# Tuning a nanobody against ferrous iron transport protein A

Ferrous iron transport protein A is a small protein involved in bacterial iron uptake, and the version targeted here came from Eubacteriales. The site covered several β-strands, their neighboring loops and some helical residues, mixing hydrophobic side chains with polar and positively charged ones.

Target sequence: MQSLWEMKVGESGTVKWMMGNSVVMEFLRRHEIKEGNLIRVFQKGKSGVIAGIGNRRFAIAGEVAERIKI

Starting nanobody: QVQLVESGGALVQPGGSLRLSCAASGFTLSGYFTRWYRQAPGKEREWVAAIGSSPSDATYEDSVKGRFTISRDDARNTVYLQMNSLKPEDTAVYYCAALDMNSPGVYPSSELKTHWGQGTQVTVSS

Predicted structure:
């Protein structure tokens, strides 16, 4: 089991569970980043990733990405 | 003052090579998502390559895979695009872009501030 932070660029994975700050988690769920949905990593930076669902793209800090399990 | 400056564009023959540089001042590139784009006359700007935190995280548009290599030198605050086996279809103005991610948390990527360079011309012609 890995986190979003550990995914390789170009990989997709299904979100198995998430945890963290409730405001951040609610934002993710509102934008369809939630348990059961497919997420793909498009770019990895030093401290975060660009990831997305469908045509929508999000910058996700590494500390948040570590808490999104695939 | 925040600035990105591309250099290295030139006229080359098909099959030739060039290395483009994108130097940043006023901010640290390693804290940004860095990409190369290009725009040919009469066409929309298109994505070419993106750099991650390591060389294995680099990604490329399909038509340049195996020919172009993106890299970053954090000590020089500079991103490079090594272009080999150049073709006339690679003729374009090449731009680097830095997408700012300076806060913890999560944001739509469309809300990231983007710094653009002024571009450098690459012409591949016989």
């Amino acid at each position: 089991m890995q986190s979003l932070w550990e995914m390789k660029v170009g990989e997709s994975g299904t979100v198995k569970w998430m945890m963290g700050n409730s405001v951040v988690m609610e934002f993710l769920r509102r934008h369809e980043i939630k348990e059961g949905n497919l997420i793909r990593v498009f770019q990895k930076g030093k401290s975060g990733v660009i990831a997305g669902i469908g045509n929508r793209r999000f910058a996700i800090a590494g500390e948040v990405a570590e808490r999104i399990k695939i | 003052q925040v600035q990105l400056v591309e250099s290295g564009g030139a006229l080359v023959q098909p099959g030739g090579s060039l290395r483009l540089s994108c130097a940043a001042s006023g901010f640290t590139l390693s804290g940004y998502f860095t990409r190369w784009y290009r725009q040919a006359p009469g066409k929309e700007r298109e994505w070419v390559a993106a750099i991650g935190s390591s060389p294995s995280d680099a990604t490329y548009e399909d038509s340049v895979k195996g020919r172009f290599t993106i890299s970053r030198d954090d000590a020089r605050n500079t991103v490079y695009l090594q272009m080999n086996s150049l073709k006339p279809e690679d003729t374009a103005v090449y731009y680097c872009a830095a997408l700012d991610m300076n806060s913890p948390g999560v944001y739509p990527s469309s809300e990231l501030k983007t710094h653009w360079g002024q571009g450098t011309q690459v012409t591949v012609s016989s």

Numbering runs sequentially along each chain, without an antibody scheme. The nanobody's CDR1 and CDR2 loops gathered around target Q43 and K44, while CDR3 followed the target strand from R57 to A61.

Every structure and binding outcome here was computed, and none was measured. In each trial, a script made one swap in the best nanobody so far, called the reference.

## 1. G52Q

Binder G52, in CDR2, only grazed target K44. With G52Q, predicted binding came out weaker than for the reference, and the swap was dropped. The variant could not be placed confidently on the target, so its contacts were unknown. Glycine has no side chain, and there may have been too little room for glutamine.

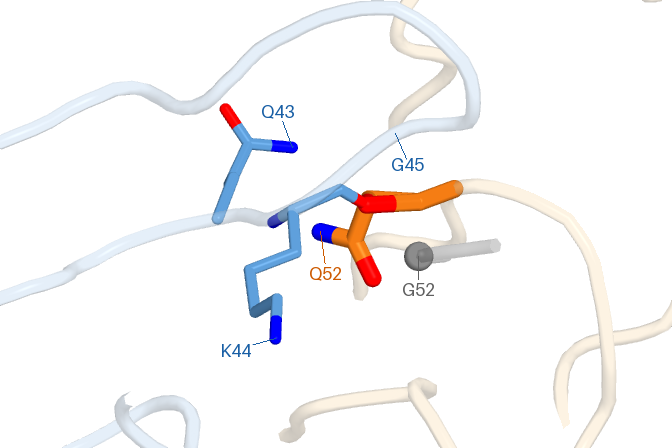
G52Q near target Q43, K44 and G45, with the old side chain in gray, the new one in orange and target residues in blue. The close-ups each come from a single predicted structure, whose polar contacts are dashed; the text counts only contacts that most of the models share.

## 2. T59Y

This swap put a large aromatic ring in place of CDR2's T59, which rested against target V9. The result was likely a poorer binder than the reference, so threonine stayed. No reliable binding arrangement emerged. Perhaps a spot that suited a compact threonine could not accommodate tyrosine.

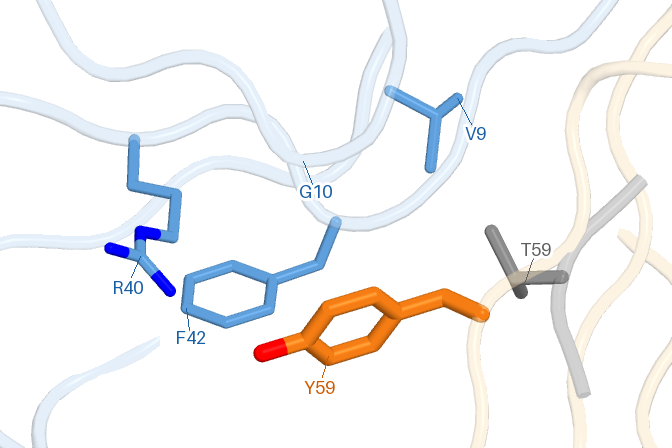
T59Y beside target V9, G10, R40 and F42.

## 3. G105L

In CDR3, G105 shared a backbone hydrogen bond with target A61. On swapping it for leucine, affinity was predicted to decrease, and the reference stood. The modelled complex was too uncertain to read. Leucine can make the same backbone bond in principle, so its bulk or its narrower range of backbone angles was the more plausible problem.

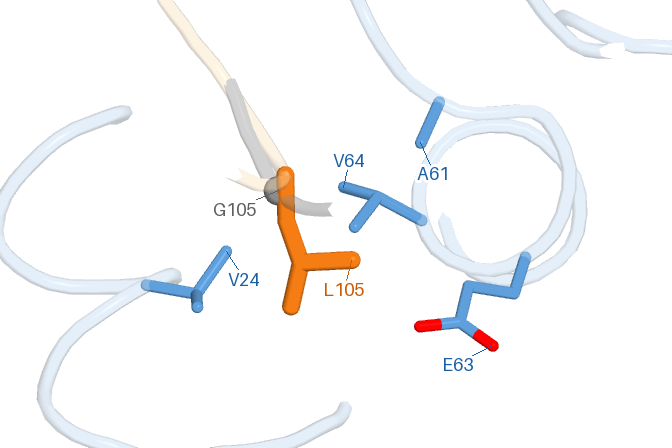
G105L with target V24, A61, E63 and V64.

## 4. G105W

The same glycine, bonded to target A61, next became tryptophan. For this variant, the interface was predicted to bind worse, and glycine was retained. Again there was no trustworthy placement. Both an aliphatic and an aromatic replacement had fallen short, suggesting that this part of CDR3 needed glycine's small size or flexibility.

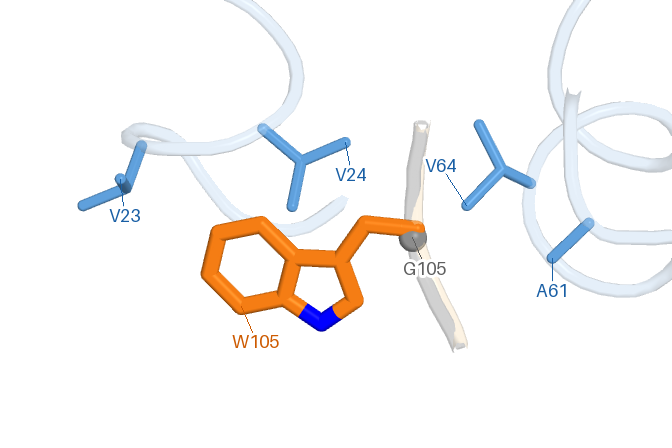
G105W with target V23, V24, A61 and V64.

## 5. S103F

CDR3's S103, which had no consistent contact with the target, became phenylalanine. The computed verdict was a large gain, and the variant became the reference.

F103 lay against target A59, I60 and A61. These nonpolar residues offer little to a serine hydroxyl but suit an aromatic ring. Burying that surface, on the strand CDR3 already held through its backbone, probably explained the improvement.

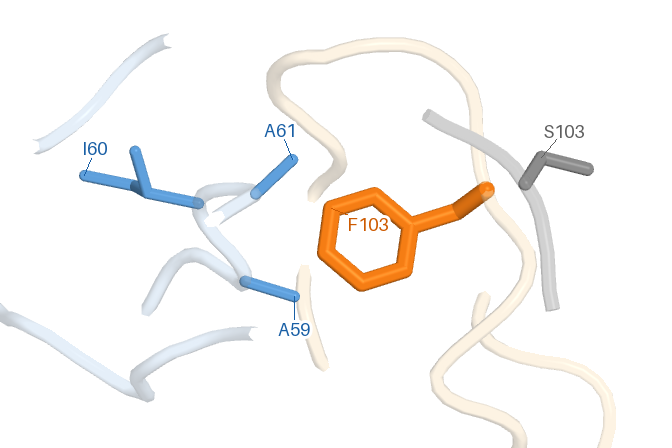
S103F alongside target A59, I60 and A61.

## 6. G31D

Binder G31, in CDR1, made no lasting target contact. With G31D, predicted binding came out about equal to the reference, and the swap was not kept. The aspartate did form a salt bridge with target K46. Charged groups give up favorable interactions with water when they pair, which may have cancelled the benefit.

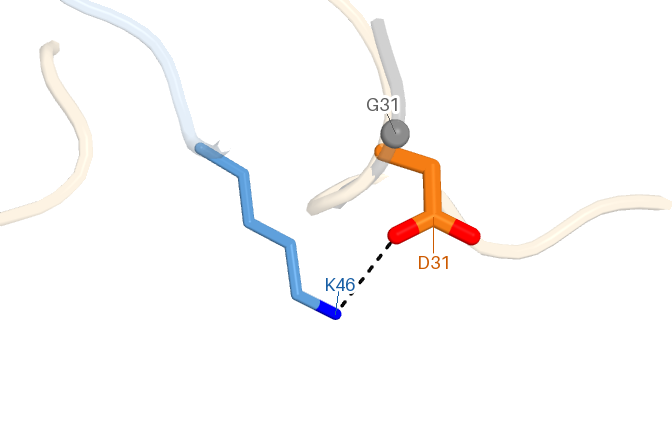
G31D and target K46.

## 7. S109E

CDR3's S109 touched target I50, R57 and F58 and hydrogen-bonded to the backbone of R57. Glutamate here made a likely better binder, which took over as the reference, now S103F/S109E.

E109 kept the backbone-to-backbone bond and still leaned on target R57, but gave up serine's other contacts. A negative charge near that arginine was a plausible source of the gain, although no salt bridge appeared in the model.

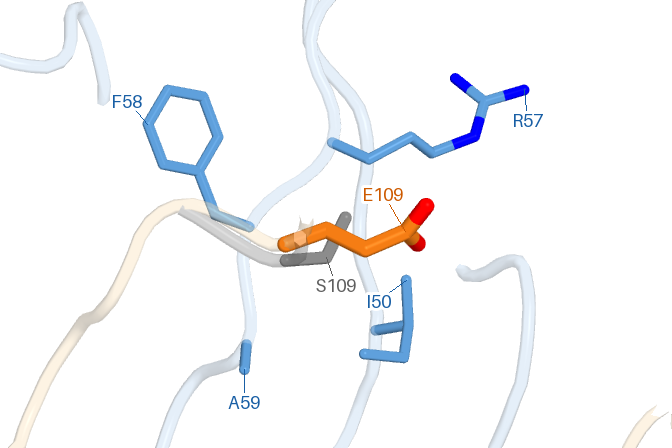
S109E among target I50, R57, F58 and A59.

## 8. A50G

Binder A50, in CDR2, sat against target Q43. With its methyl group removed by A50G, affinity was expected to fall, so alanine stayed.

G50 hardly reached Q43. Nearby, binder F33 traded target G48 for K44, while binder R35 and S53 picked up packing against target Q43 and K46, respectively. These adjustments apparently did not make up for the missing methyl group.

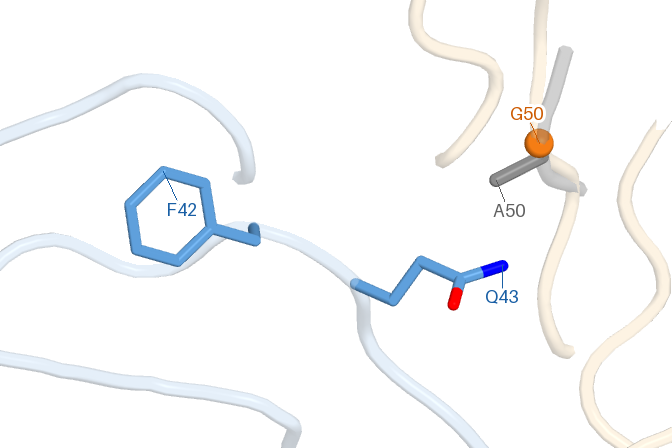
A50G next to target F42 and Q43.

## 9. G31D

Binder G31 still lacked a steady partner when aspartate was tried again, this time on the S103F/S109E reference. The interface was predicted to bind no differently, and glycine remained. The salt bridge to target K46 returned, and binder S53 also met that lysine. In both backgrounds, the charge pair seemed to add little.

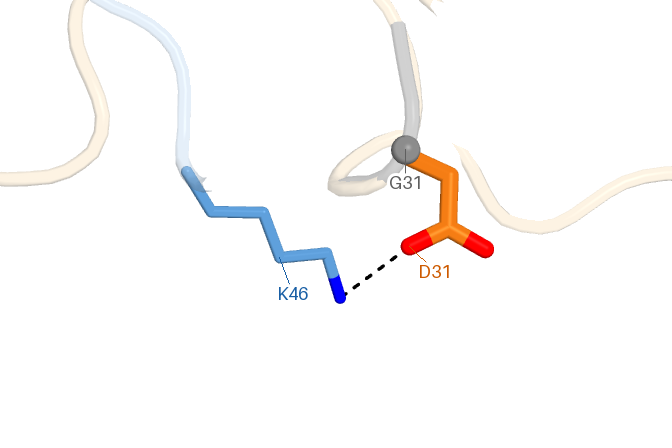
G31D shown with target K46.

## 10. L112S

CDR3's L112, which pressed against target A59, was swapped for serine. The predicted verdict was a large loss, leaving the reference unchanged. S112 had no stable contact with the target. Leucine probably helped shield the same hydrophobic patch that binder F103 covered, a job for which serine is too short and polar.

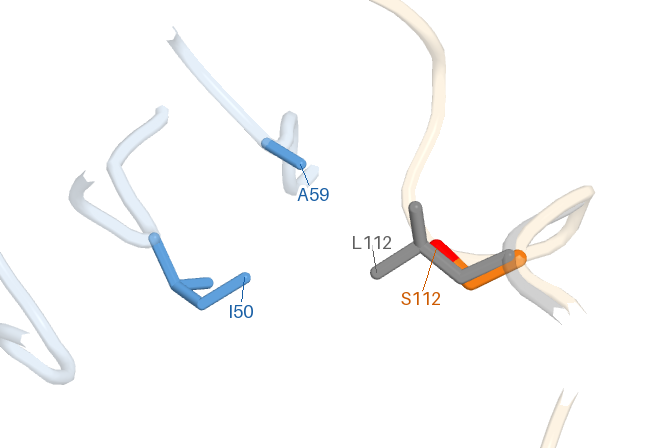
L112S near target I50 and A59.

## 11. E109R

This swap reversed the charge of binder E109, which lay against target R57 and bonded to its backbone. With E109R, computed binding came out far weaker than for the reference, and glutamate was kept.

R109 preserved the backbone bond and touched target I50, R57 and F58, while binder M101 lost contact with target K46. Repulsion between the two arginines likely outweighed the broader packing. That reading fit the whole series at this position: negative ranked above neutral, and positive fared badly.

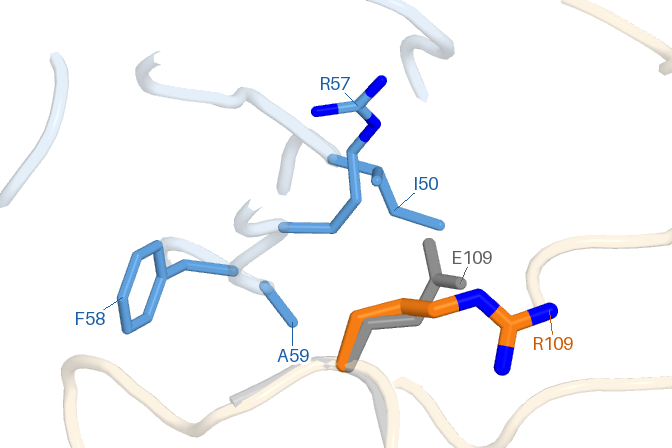
E109R among target I50, R57, F58 and A59.

## 12. S53Q

CDR2's S53 was joined to target K44 by a backbone hydrogen bond. Glutamine in its place gave a binder likely on par with the reference, so serine stayed. Q53 lost that bond but made one to the backbone of target K46, and settled against G45 and K46. The exchange appeared to be roughly even.

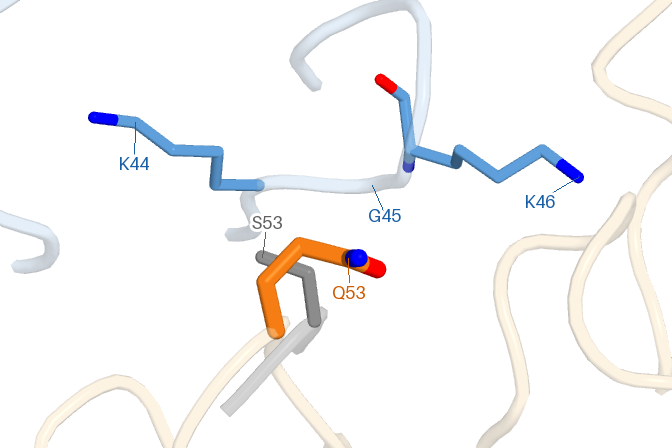
S53Q beside target K44, G45 and K46.

## 13. S53W

Binder S53, with its backbone link to target K44, was then replaced by tryptophan. Affinity was predicted to stay put, and the reference did not change. W53 held on to the bond and added contact with target G45 and K46. The position evidently had room for bulk, but perhaps this glycine and lysine offered too little hydrophobic surface to reward it.

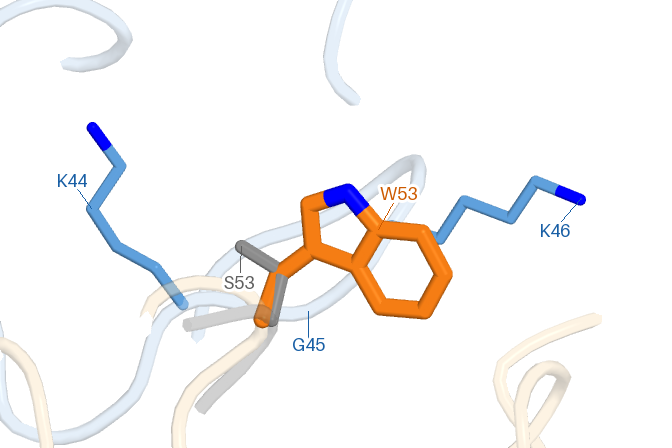
S53W beside target K44, G45 and K46.

## 14. G52R

Arginine replaced binder G52, which only brushed target K44. For this variant, the interface was predicted to bind far worse, and the swap was discarded.

As with glutamine, no dependable complex emerged. Crowding could account for both results, and bringing a positive charge toward target K44 might explain the larger penalty here. Without reliable contacts, both ideas remained tentative.

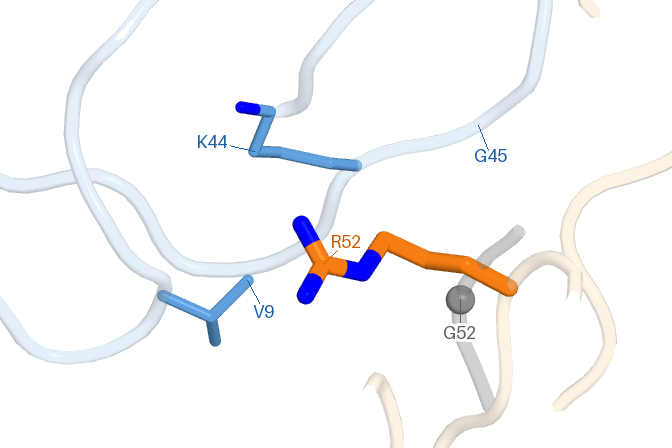
G52R near target V9, K44 and G45.

## 15. F33W

CDR1's F33, nestled among target Q43, G45, G48, V49 and I50, was enlarged to tryptophan. The modelled verdict was a loss, so phenylalanine stayed.

W33 kept those neighbors, reached target K44 and hydrogen-bonded to its backbone. However, binder T34 lost its bond to target Q43, binder D57 left target V9, and binder S53 switched its bonding from target K44 to K46. The larger ring probably gained its own contacts by disturbing those around it.

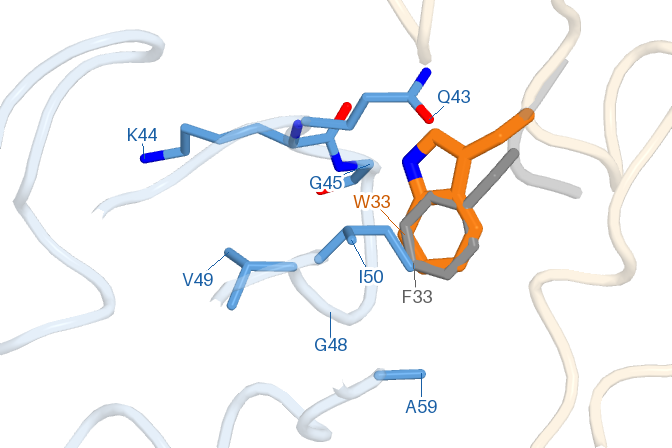
F33W among target Q43, K44, G45, G48, V49, I50 and A59.

## 16. Y107I

CDR3's Y107 paired with target A59 through a backbone hydrogen bond. With Y107I, predicted binding came out stronger than for the reference, and the swap was carried forward.

I107 made the same bond and nothing new, so the contacts did not explain the gain. One possibility is that isoleucine, a β-branched residue that favors extended backbones, helped hold CDR3 in shape for strand pairing.

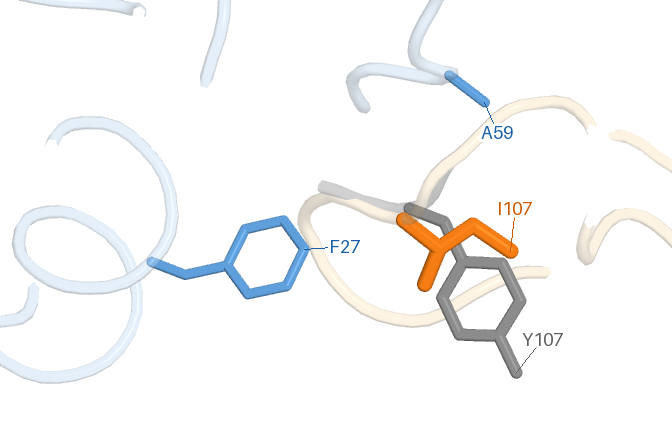
Y107I with target F27 and A59.

## 17. A50V

Binder A50, resting on target Q43, was enlarged to valine. This binder was likely on par with the reference and was not adopted. V50 touched target F42 as well as Q43. Taken with the glycine result, this suggested that a methyl group supplied most of the useful packing, and a little more bulk was merely tolerated.

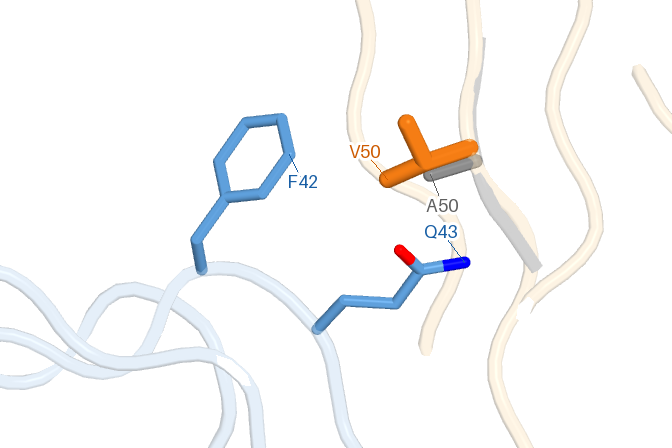
A50V next to target F42 and Q43.

## 18. V106W

CDR3's V106 met F27 and L28 on a target helix. On changing it to tryptophan, affinity was expected to decrease, and valine was retained.

W106 kept both partners and extended to target H31, F58 and I60. Meanwhile, binder P108 lost target F27, and binder M101 lost target K46. The big ring may have pushed the rest of CDR3 out of its preferred fit.

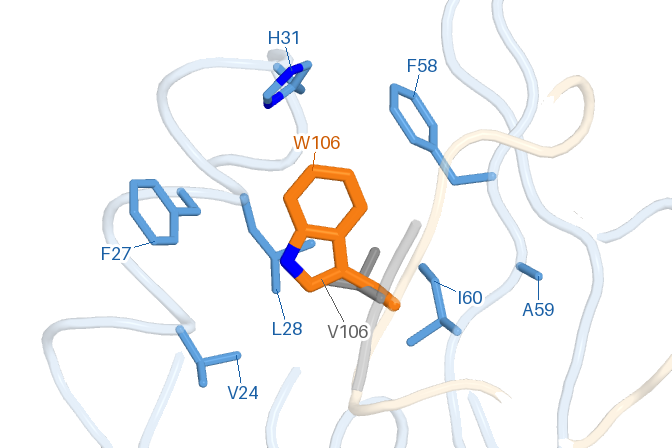
V106W among target V24, F27, L28, H31, F58, A59 and I60.

## 19. T34Q

CDR1's T34 used its backbone to hydrogen-bond with target Q43. For the T34Q variant, the interface was predicted to bind no differently, and the reference stood. Q34 made the same bond. Because the interaction ran through the main chain, the choice between these side chains probably mattered little.

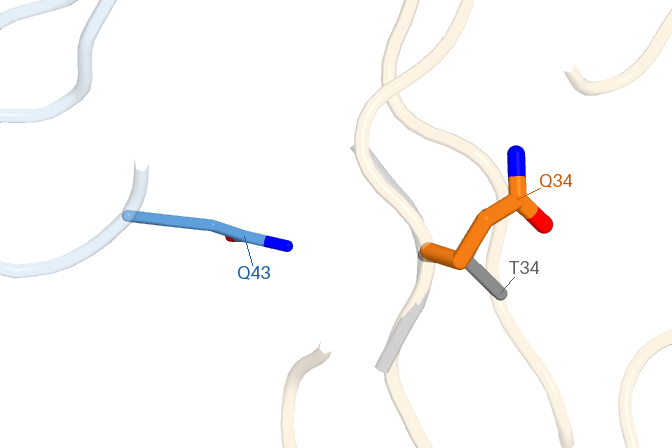
T34Q and target Q43.

## The final design

The best design was S103F/Y107I/S109E, with all three swaps in CDR3. It was predicted to bind far better than the starting nanobody, and its interface was modelled with confidence.

Final sequence: QVQLVESGGALVQPGGSLRLSCAASGFTLSGYFTRWYRQAPGKEREWVAAIGSSPSDATYEDSVKGRFTISRDDARNTVYLQMNSLKPEDTAVYYCAALDMNFPGVIPESELKTHWGQGTQVTVSS

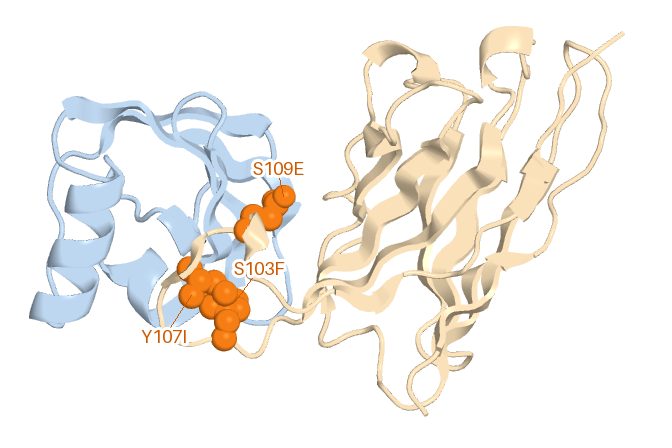
The whole final complex, with the target in pale blue, the binder in pale orange and the side chains of S103F/Y107I/S109E as orange spheres.

## What this target wants from a binder

The predictions favored a CDR3 whose backbone paired with target A61, A59 and R57 through binder positions 105, 107 and 109. The preferred residues were glycine at 105, isoleucine at 107 and a negatively charged glutamate at 109. Hydrophobic cover for that strand mattered greatly, with binder F103 over target A59 to A61 and binder L112 against A59. Binder V106 and P108 met the adjacent helix.

Around target Q43, the predictions favored a close fit: phenylalanine at binder position 33, alanine or valine at 50, and glycine at 52. Threonine at 59 suited target V9 better than tyrosine did. Binder positions 31, 34 and 53 accepted the swaps tried without any predicted benefit.

The changes to avoid, by these predictions, were arginine at binder 109, a small polar residue at 112, bulky replacements for G52 or G105, and tryptophan at 33 or 106. Extra contacts alone were a poor guide, especially when they came with a like charge or at the expense of neighboring interactions.